The target is the F subunit of a vacuolar H+-transporting two-sector ATPase from unclassified Spirochaetota.

Target sequence: MKTVVLGDKYTVLLFSFAGLEGRIVENEAQAIEQVKDIRRNKEYGLMIVTERIAQWANTWINKTRFSKSNLLIVEVPDRSGHIETGKSLSDFIREAVGIRI

Starting binder: GLEKLRKKYYKKAEKIAKKKVKEIEKLKKELEELIKSSKDVEKLAKKYEKYLSKLDEFAENNPKEFIKVIAGLLIYKEYGGEFGEKLLKKAQ

Backbone model:
Amino acid sequence: MKTVVLGDKYTVLLFSFAGLEGRIVENEAQAIEQVKDIRRNKEYGLMIVTERIAQWANTWINKTRFSKSNLLIVEVPDRSGHIETGKSLSDFIREAVGIRI
Amino acid sequence: GLEKLRKKYYKKAEKIAKKKVKEIEKLKKELEELIKSSKDVEKLAKKYEKYLSKLDEFAENNPKEFIKVIAGLLIYKEYGGEFGEKLLKKAQ
Repeated sequence: MKTVVLGDKYTVLLFSFAGLEGRIVENEAQAIEQVKDIRRNKEYGLMIVTERIAQWANTWINKTRFSKSNLLIVEVPDRSGHIETGKSLSDFIREAVGIRI
Repeated sequence: GLEKLRKKYYKKAEKIAKKKVKEIEKLKKELEELIKSSKDVEKLAKKYEKYLSKLDEFAENNPKEFIKVIAGLLIYKEYGGEFGEKLLKKAQ
């Protein structure tokens, strides 16, 4: 299974240093389109997504989190900082593996 | 360069990945106890337990990919602030 990053240009670039595939997303319509496309492809096992993009596609992100899908979602802040949404499942997982962003 | 950066963070990520199963199993057990102890947290704790089980399965079945994910998160933590952003602009 492989990983995809949904983020702005700088987020995608930074994750590319670790060899991770990325898709640049600039608006709500693109966010929804990309999340729906990734959900359909069984080759993806993990999606790293910026909090802003996850908020734009919130319905589809939540459908993925709470479905039988094996696609894991890890949210990260973009350069604008954390969006005030309370603690997320991704915060919990990042703490569990010793990575706090 | 990029190869040095990638090798540095892959080493760090590999160490974290080797400890991963034990830490995830510990958290799963803690969530199981929370589920037993309170009706109010049961639904949320079951969601977290399900997520941890998916993460454990991903890491076990995709160890190289899991190392890449951890390395990416470490790089993003180190260089994702305003200072790192300025350095990346200069490198372009």

All structures and binding effects described here are predicted by computation, not measured experimentally.

## Design 1

The starting binder, the first template, receives tyrosine in place of Leu44 and leucine in place of Lys68. Leu44 has no stable target contact, while Lys68 rests against target Leu20. Predicted binding is essentially unchanged, and the template stands. The pose shifts, but Leu68 also meets target Leu20, suggesting that this contact needs no charge.

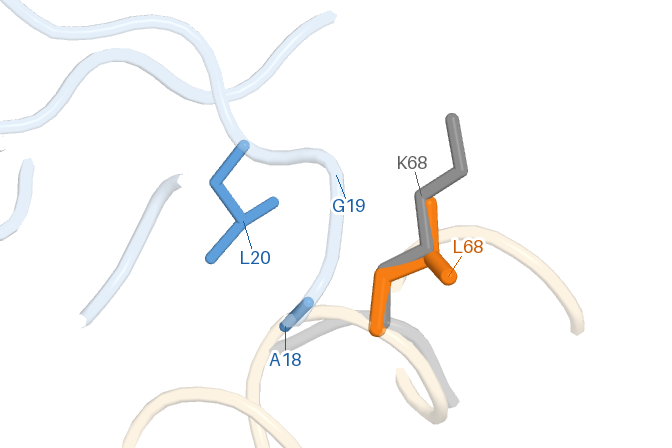
Leucine in place of Lys68 near target Ala18, Gly19 and Leu20, with the old side chain gray, the new orange and target residues blue. These views use one predicted model apiece and draw its polar contacts as dashes; the text counts only contacts that most of the models share.

## Design 2

Arginine in place of Lys77 accompanies isoleucine in place of Leu87. Lys77 grazes target Arg100 and Ile101, and Leu87 has no consistent partner. The pair is predicted to leave binding much the same and is dropped. Both conservative replacements remain peripheral, which probably explains their tolerance.

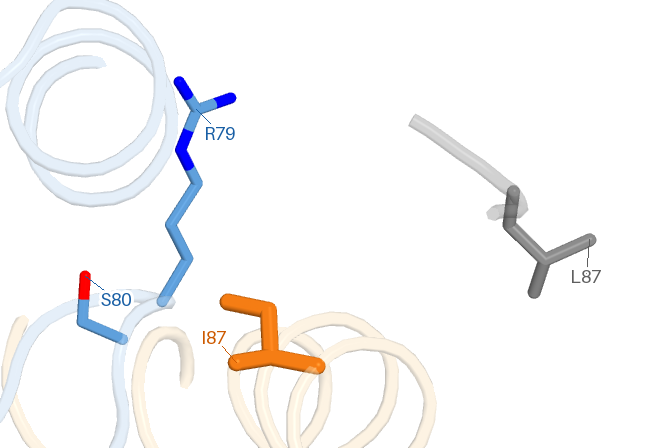
Isoleucine in place of Leu87, with target Arg79 and Ser80.

## Design 3

This design has leucine in place of Lys47, which touches target Phe66, and glutamine in place of Tyr51, which contacts target Leu72 and Ile93 and hydrogen-bonds to the Ile73 backbone. Computed binding holds level, so the template stays. Leu47 touches target Phe66 and Leu89, and Gln51 bonds to the target Arg65 backbone, perhaps offsetting the lost ring.

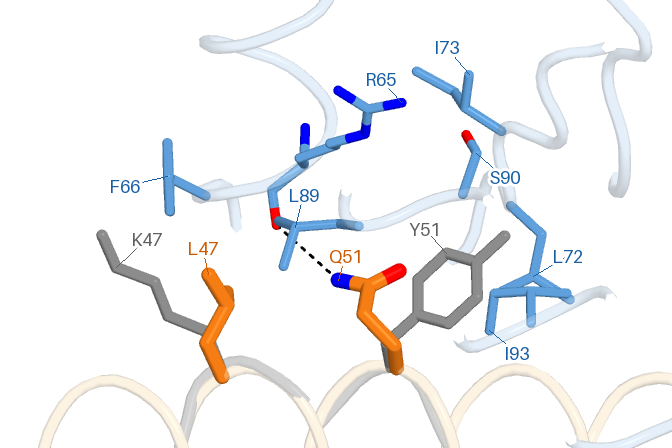
Glutamine in place of Tyr51 and leucine in place of Lys47, with target Arg65, Phe66 and Leu72.

## Design 4

The substitutions are phenylalanine in place of Tyr48, which touches target Leu89, and arginine in place of Glu65, which lies against target Lys2 and hydrogen-bonds to the Thr3 backbone and side chain. They are predicted to impair binding severely and are discarded. No reliable pose emerges. Arginine cannot accept hydrogen bonds as glutamate does, a plausible but unisolated cause.

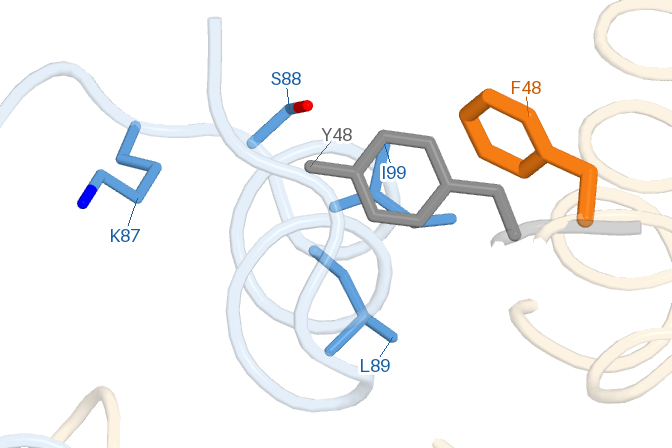
Phenylalanine in place of Tyr48, with target Leu89 and Ile99.

## Design 5

Arginine in place of Lys47 and aspartate in place of Glu65 alter the residues facing target Phe66 and Thr3, respectively. Modelled binding is comparable, and neither is retained. Arg47 keeps the packing and Asp65 keeps the hydrogen bonds, suggesting that an acidic group matters more than length at binder position 65.

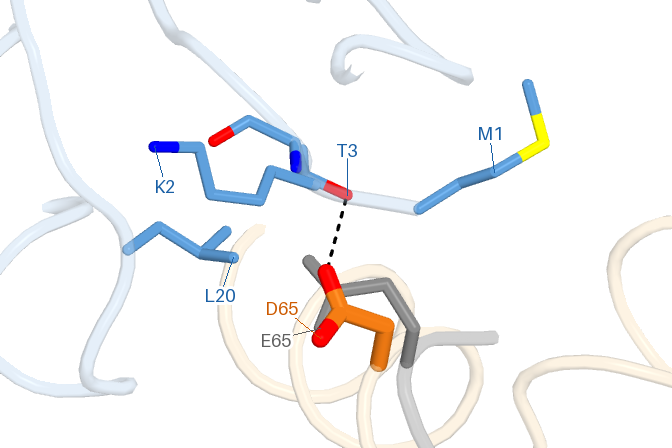
Aspartate in place of Glu65, with target Met1, Lys2 and Thr3.

## Design 6

The binder takes isoleucine in place of Leu27, which touches target Ala96, and tryptophan in place of Leu88, which touches target Leu13, Leu14 and Phe17. Little change in binding is predicted, and the template remains. Ile27 loses steady contact and Trp88 moves to target Tyr10, so the original contacts appear dispensable.

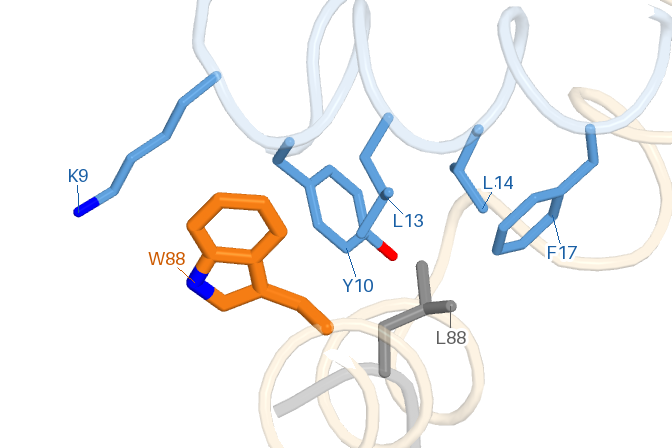
Tryptophan in place of Leu88, with target Tyr10, Leu13, Leu14 and Phe17.

## Design 7

Phenylalanine in place of Leu5, which touches target Phe17, comes with glutamine in place of Gly84, a loop residue without stable target contact. The design is predicted to improve binding and becomes the template. Phe5 meets target Phe17, Gln84 reaches target Arg79, and binder Ile75 gains target Leu14. Aromatic packing, the added loop contact or both may contribute.

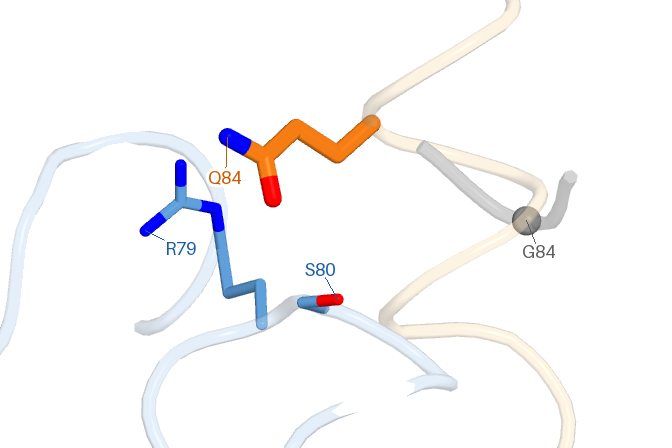
Glutamine in place of Gly84, with target Arg79 and Ser80.

## Design 8

This design combines tyrosine in place of Leu44, glutamine in place of Tyr51 and arginine in place of Lys77. Leu44 lacks a steady partner, Tyr51 contacts target Leu72, Ile73, Leu89 and Ile93, and Lys77 touches target Arg100. Predicted binding barely differs, leaving the template in place. Gln51 again bonds to the target Arg65 backbone, possibly compensating for lost packing, while Tyr44 and Arg77 engage little.

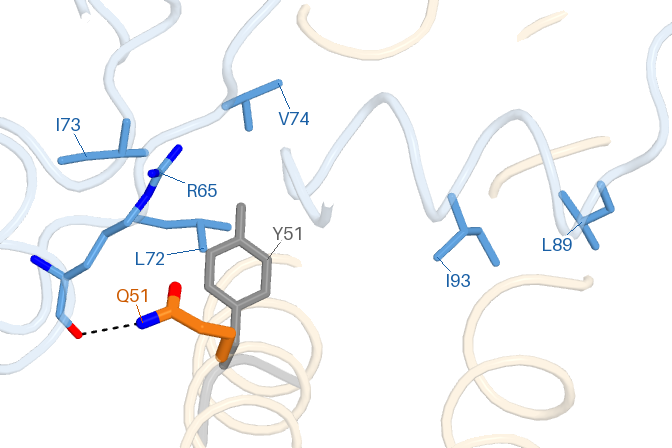
Glutamine in place of Tyr51, with target Arg65, Leu72 and Ile73.

## Design 9

Valine in place of Lys68, which touches target Leu20, is paired with phenylalanine in place of Gly72, which skims target Phe15, Ala18 and Leu20. The pair is predicted to impair binding greatly and is rejected. No dependable pose is available, but a ring may not fit where glycine lets the helix approach the target.

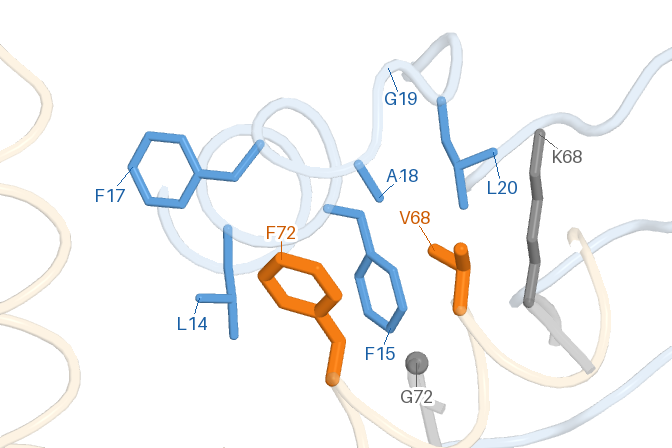
Phenylalanine in place of Gly72 and valine in place of Lys68, with target Phe15, Ala18 and Leu20.

## Design 10

The substitutions are glycine in place of Arg6, tryptophan in place of Leu55 and serine in place of Gly81. Arg6 bonds to the target backbone at Ser16 and Phe17 and touches Ala18; Leu55 contacts target Leu72 and Ile93; Gly81 grazes target Arg79. Together they are predicted to impair binding and are dropped. Trp55 reaches target Leu46, Leu72 and Val74, and Ser81 stays marginal. Gly6 loses the hydrogen bonds and may also loosen its helix.

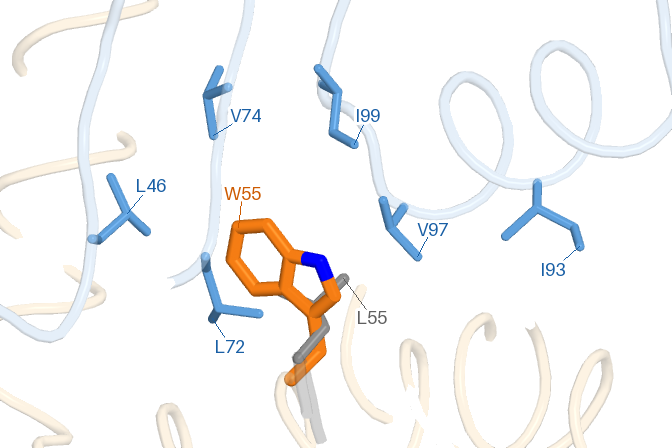
Tryptophan in place of Leu55, with target Leu46, Leu72 and Val74.

## Design 11

Isoleucine in place of Tyr10 accompanies glutamate in place of Lys77. Binder Tyr10 touches target Ala18 and bonds to its backbone, while Lys77 contacts target Arg100. The design is predicted to impair binding and is set aside. Ile10 makes no lasting contact, and Glu77 only brushes target Ile99. The lost tyrosine hydrogen bond is a likely contributor.

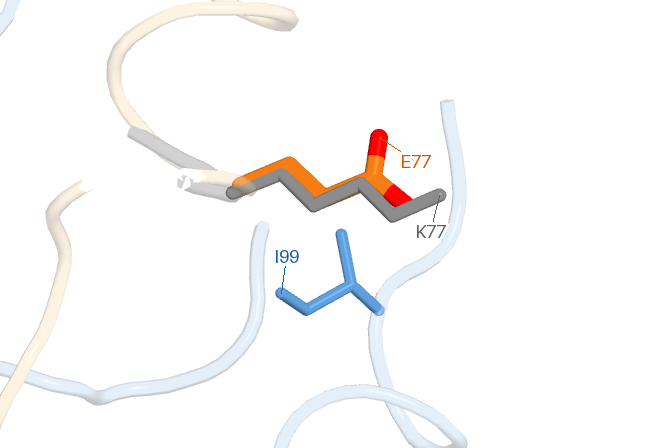
Glutamate in place of Lys77, with target Ile99.

## Design 12

Here the binder has alanine in place of Leu55, which contacts target Leu72 and Ile93, and lysine in place of Ile70, which grazes target Ile99. This is predicted to impair binding sharply, and the template stands. Ala55 keeps only target Leu72, which binder Lys54 and Phe58 both lose. Lys70 bonds to the target Gly98 backbone. Thinner packing and a charge amid nonpolar residues could both be costly.

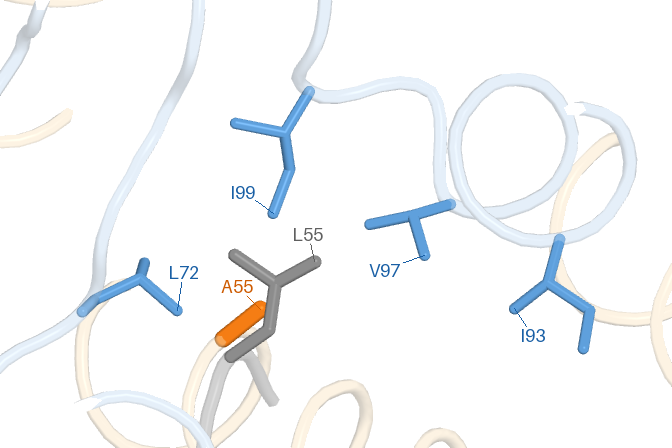
Alanine in place of Leu55, with target Leu72 and Ile93.

## Design 13

This design carries isoleucine in place of Arg6, glutamate in place of Gly81 and methionine in place of Leu87. The originals respectively bond to the target backbone at Ser16 and Phe17, skim target Arg79 and touch target Tyr10. The combination is predicted to impair binding and is not kept. In a shifted pose, Ile6 touches target Phe17, Glu81 stays marginal and Met87 disengages. As in design 10, the missing arginine hydrogen bonds may matter.

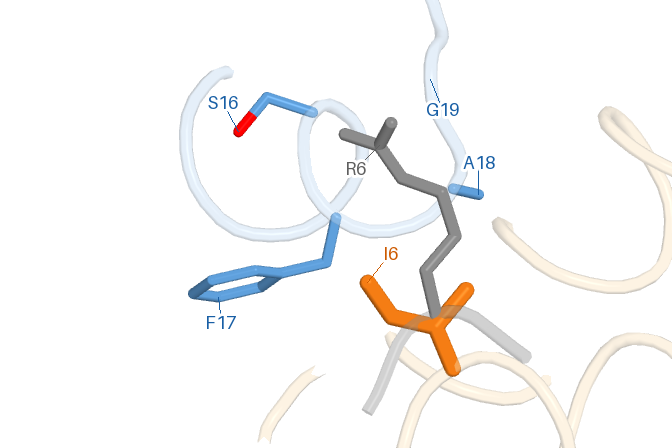
Isoleucine in place of Arg6, with target Ser16, Phe17 and Ala18.

## Design 14

Glutamate in place of Lys20 joins proline in place of Lys39 and leucine in place of Lys68. Lys20 touches target Val97, loop residue Lys39 has no stable partner, and Lys68 touches target Leu20. The set is predicted to improve binding and gives the new template. The pose shifts, and Glu20 contacts target Ile93 and forms a salt bridge with target Arg94. Pro39 remains uninvolved and Leu68 keeps the existing contact. Charge pairing may help, although it is not tested alone.

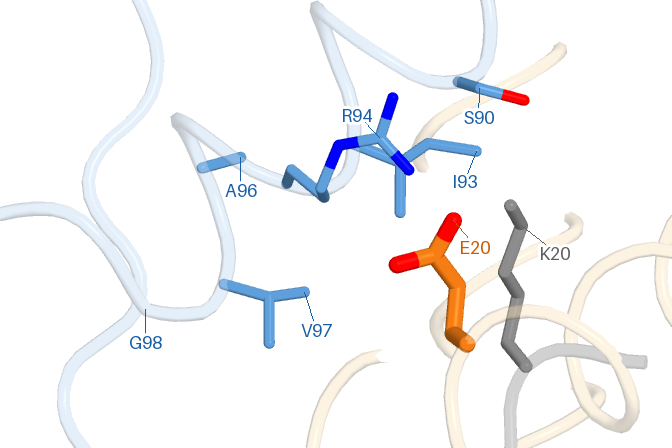
Glutamate in place of Lys20, with target Ile93, Arg94 and Val97.

## Design 15

The binder receives glutamine in place of both Tyr51 and Ile70. Tyr51 now contacts target Arg65, Leu72, Ile73, Val97 and Gly98, and Ile70 touches target Ile93. The design is predicted to improve binding and takes over as template. Gln51 bonds to the target Arg65 backbone and touches target Ile93, Gln70 grazes target Leu89, and Glu20 gains backbone bonds to target Leu89 and Ser90. Since earlier Gln51 designs are neutral, the gain may depend on Gln70 or the altered template.

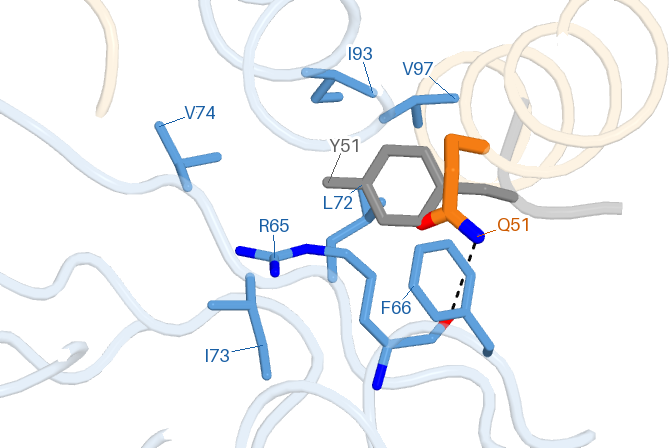
Glutamine in place of Tyr51, with target Arg65, Leu72 and Ile93.

## Design 16

Lysine in place of Val69 comes with serine in place of Tyr76. Val69 touches target Thr3, Leu46 and Leu89. Tyr76 sits among target Thr11, Leu14, Phe15, Val76, Arg79 and Ile83, bonding to the backbone at Pro77 and Arg79. The pair is predicted to impair binding severely and is discarded. The pose shifts, Ser76 retains only target Phe15, and Lys69 lies against target Leu46, Ile48 and Val74. An emptied pocket and a buried charge are both plausible causes.

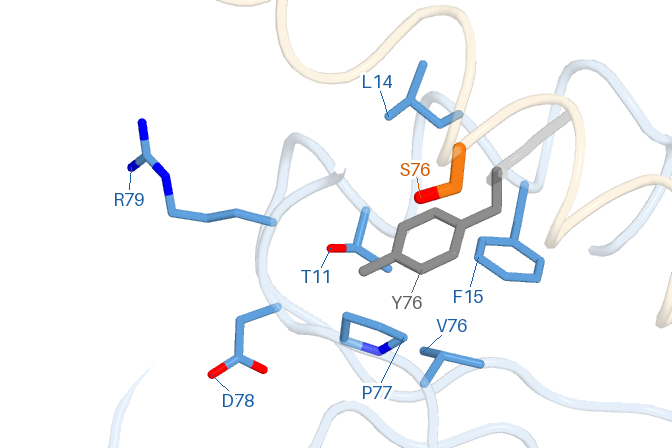
Serine in place of Tyr76, with target Thr11, Leu14, Phe15 and Val76.

## Design 17

Lysine is introduced in place of both Glu20, which bonds to the target backbone at Leu89 and Ser90, and Leu68, which touches target Leu20. This reversal is predicted to impair binding and is not adopted. The pose shifts, Lys20 merely brushes target Ser90, and Lys68 contacts target Gly19 and Leu20. Given the neutral result with Leu68 in design 1, losing Glu20 is the likelier cause.

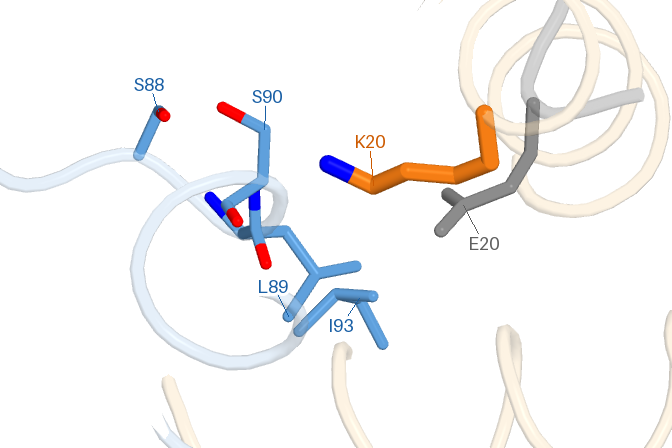
Lysine in place of Glu20, with target Leu89 and Ser90.

## Final binder and target preferences

Design 15 is the best overall and is predicted to bind far better than the starting binder. It carries Phe5, Glu20, Pro39, Gln51, Leu68, Gln70 and Gln84.

Final sequence: GLEKFRKKYYKKAEKIAKKEVKEIEKLKKELEELIKSSPDVEKLAKKYEKQLSKLDEFAENNPKEFILVQAGLLIYKEYGGEFQEKLLKKAQ

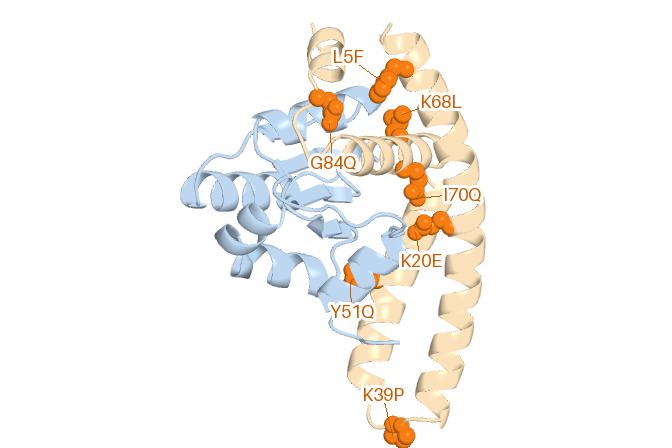
The final complex, with the target pale blue, the binder pale orange and side chains that differ from the start as orange spheres.

The predictions favor a nonpolar core edged by hydrogen bonds to the target backbone, though individual roles are inferred from grouped substitutions. Binder Leu55, Phe58 and Val69 cover the patch around target Leu46 and Leu72, Phe5 and Ile75 cover target Phe17, and Tyr76 supplies a large aromatic side chain beside target Leu14 and Phe15.

Around this core, the predictions favor long hydrogen-bond donors, binder Arg6 and Tyr10, facing target Ser16 to Ala18. They also favor an acidic residue at binder position 65 for target Thr3, and glutamate at position 20 for the target helix spanning Leu89 to Arg94. Glutamine suits binder positions 51 and 70 in the final setting.

In the binder, they argue against removing the donors at 6 and 10, markedly resizing Leu55, shrinking Tyr76, adding bulk at Gly72, or placing positive charge at 65, 69 or 70.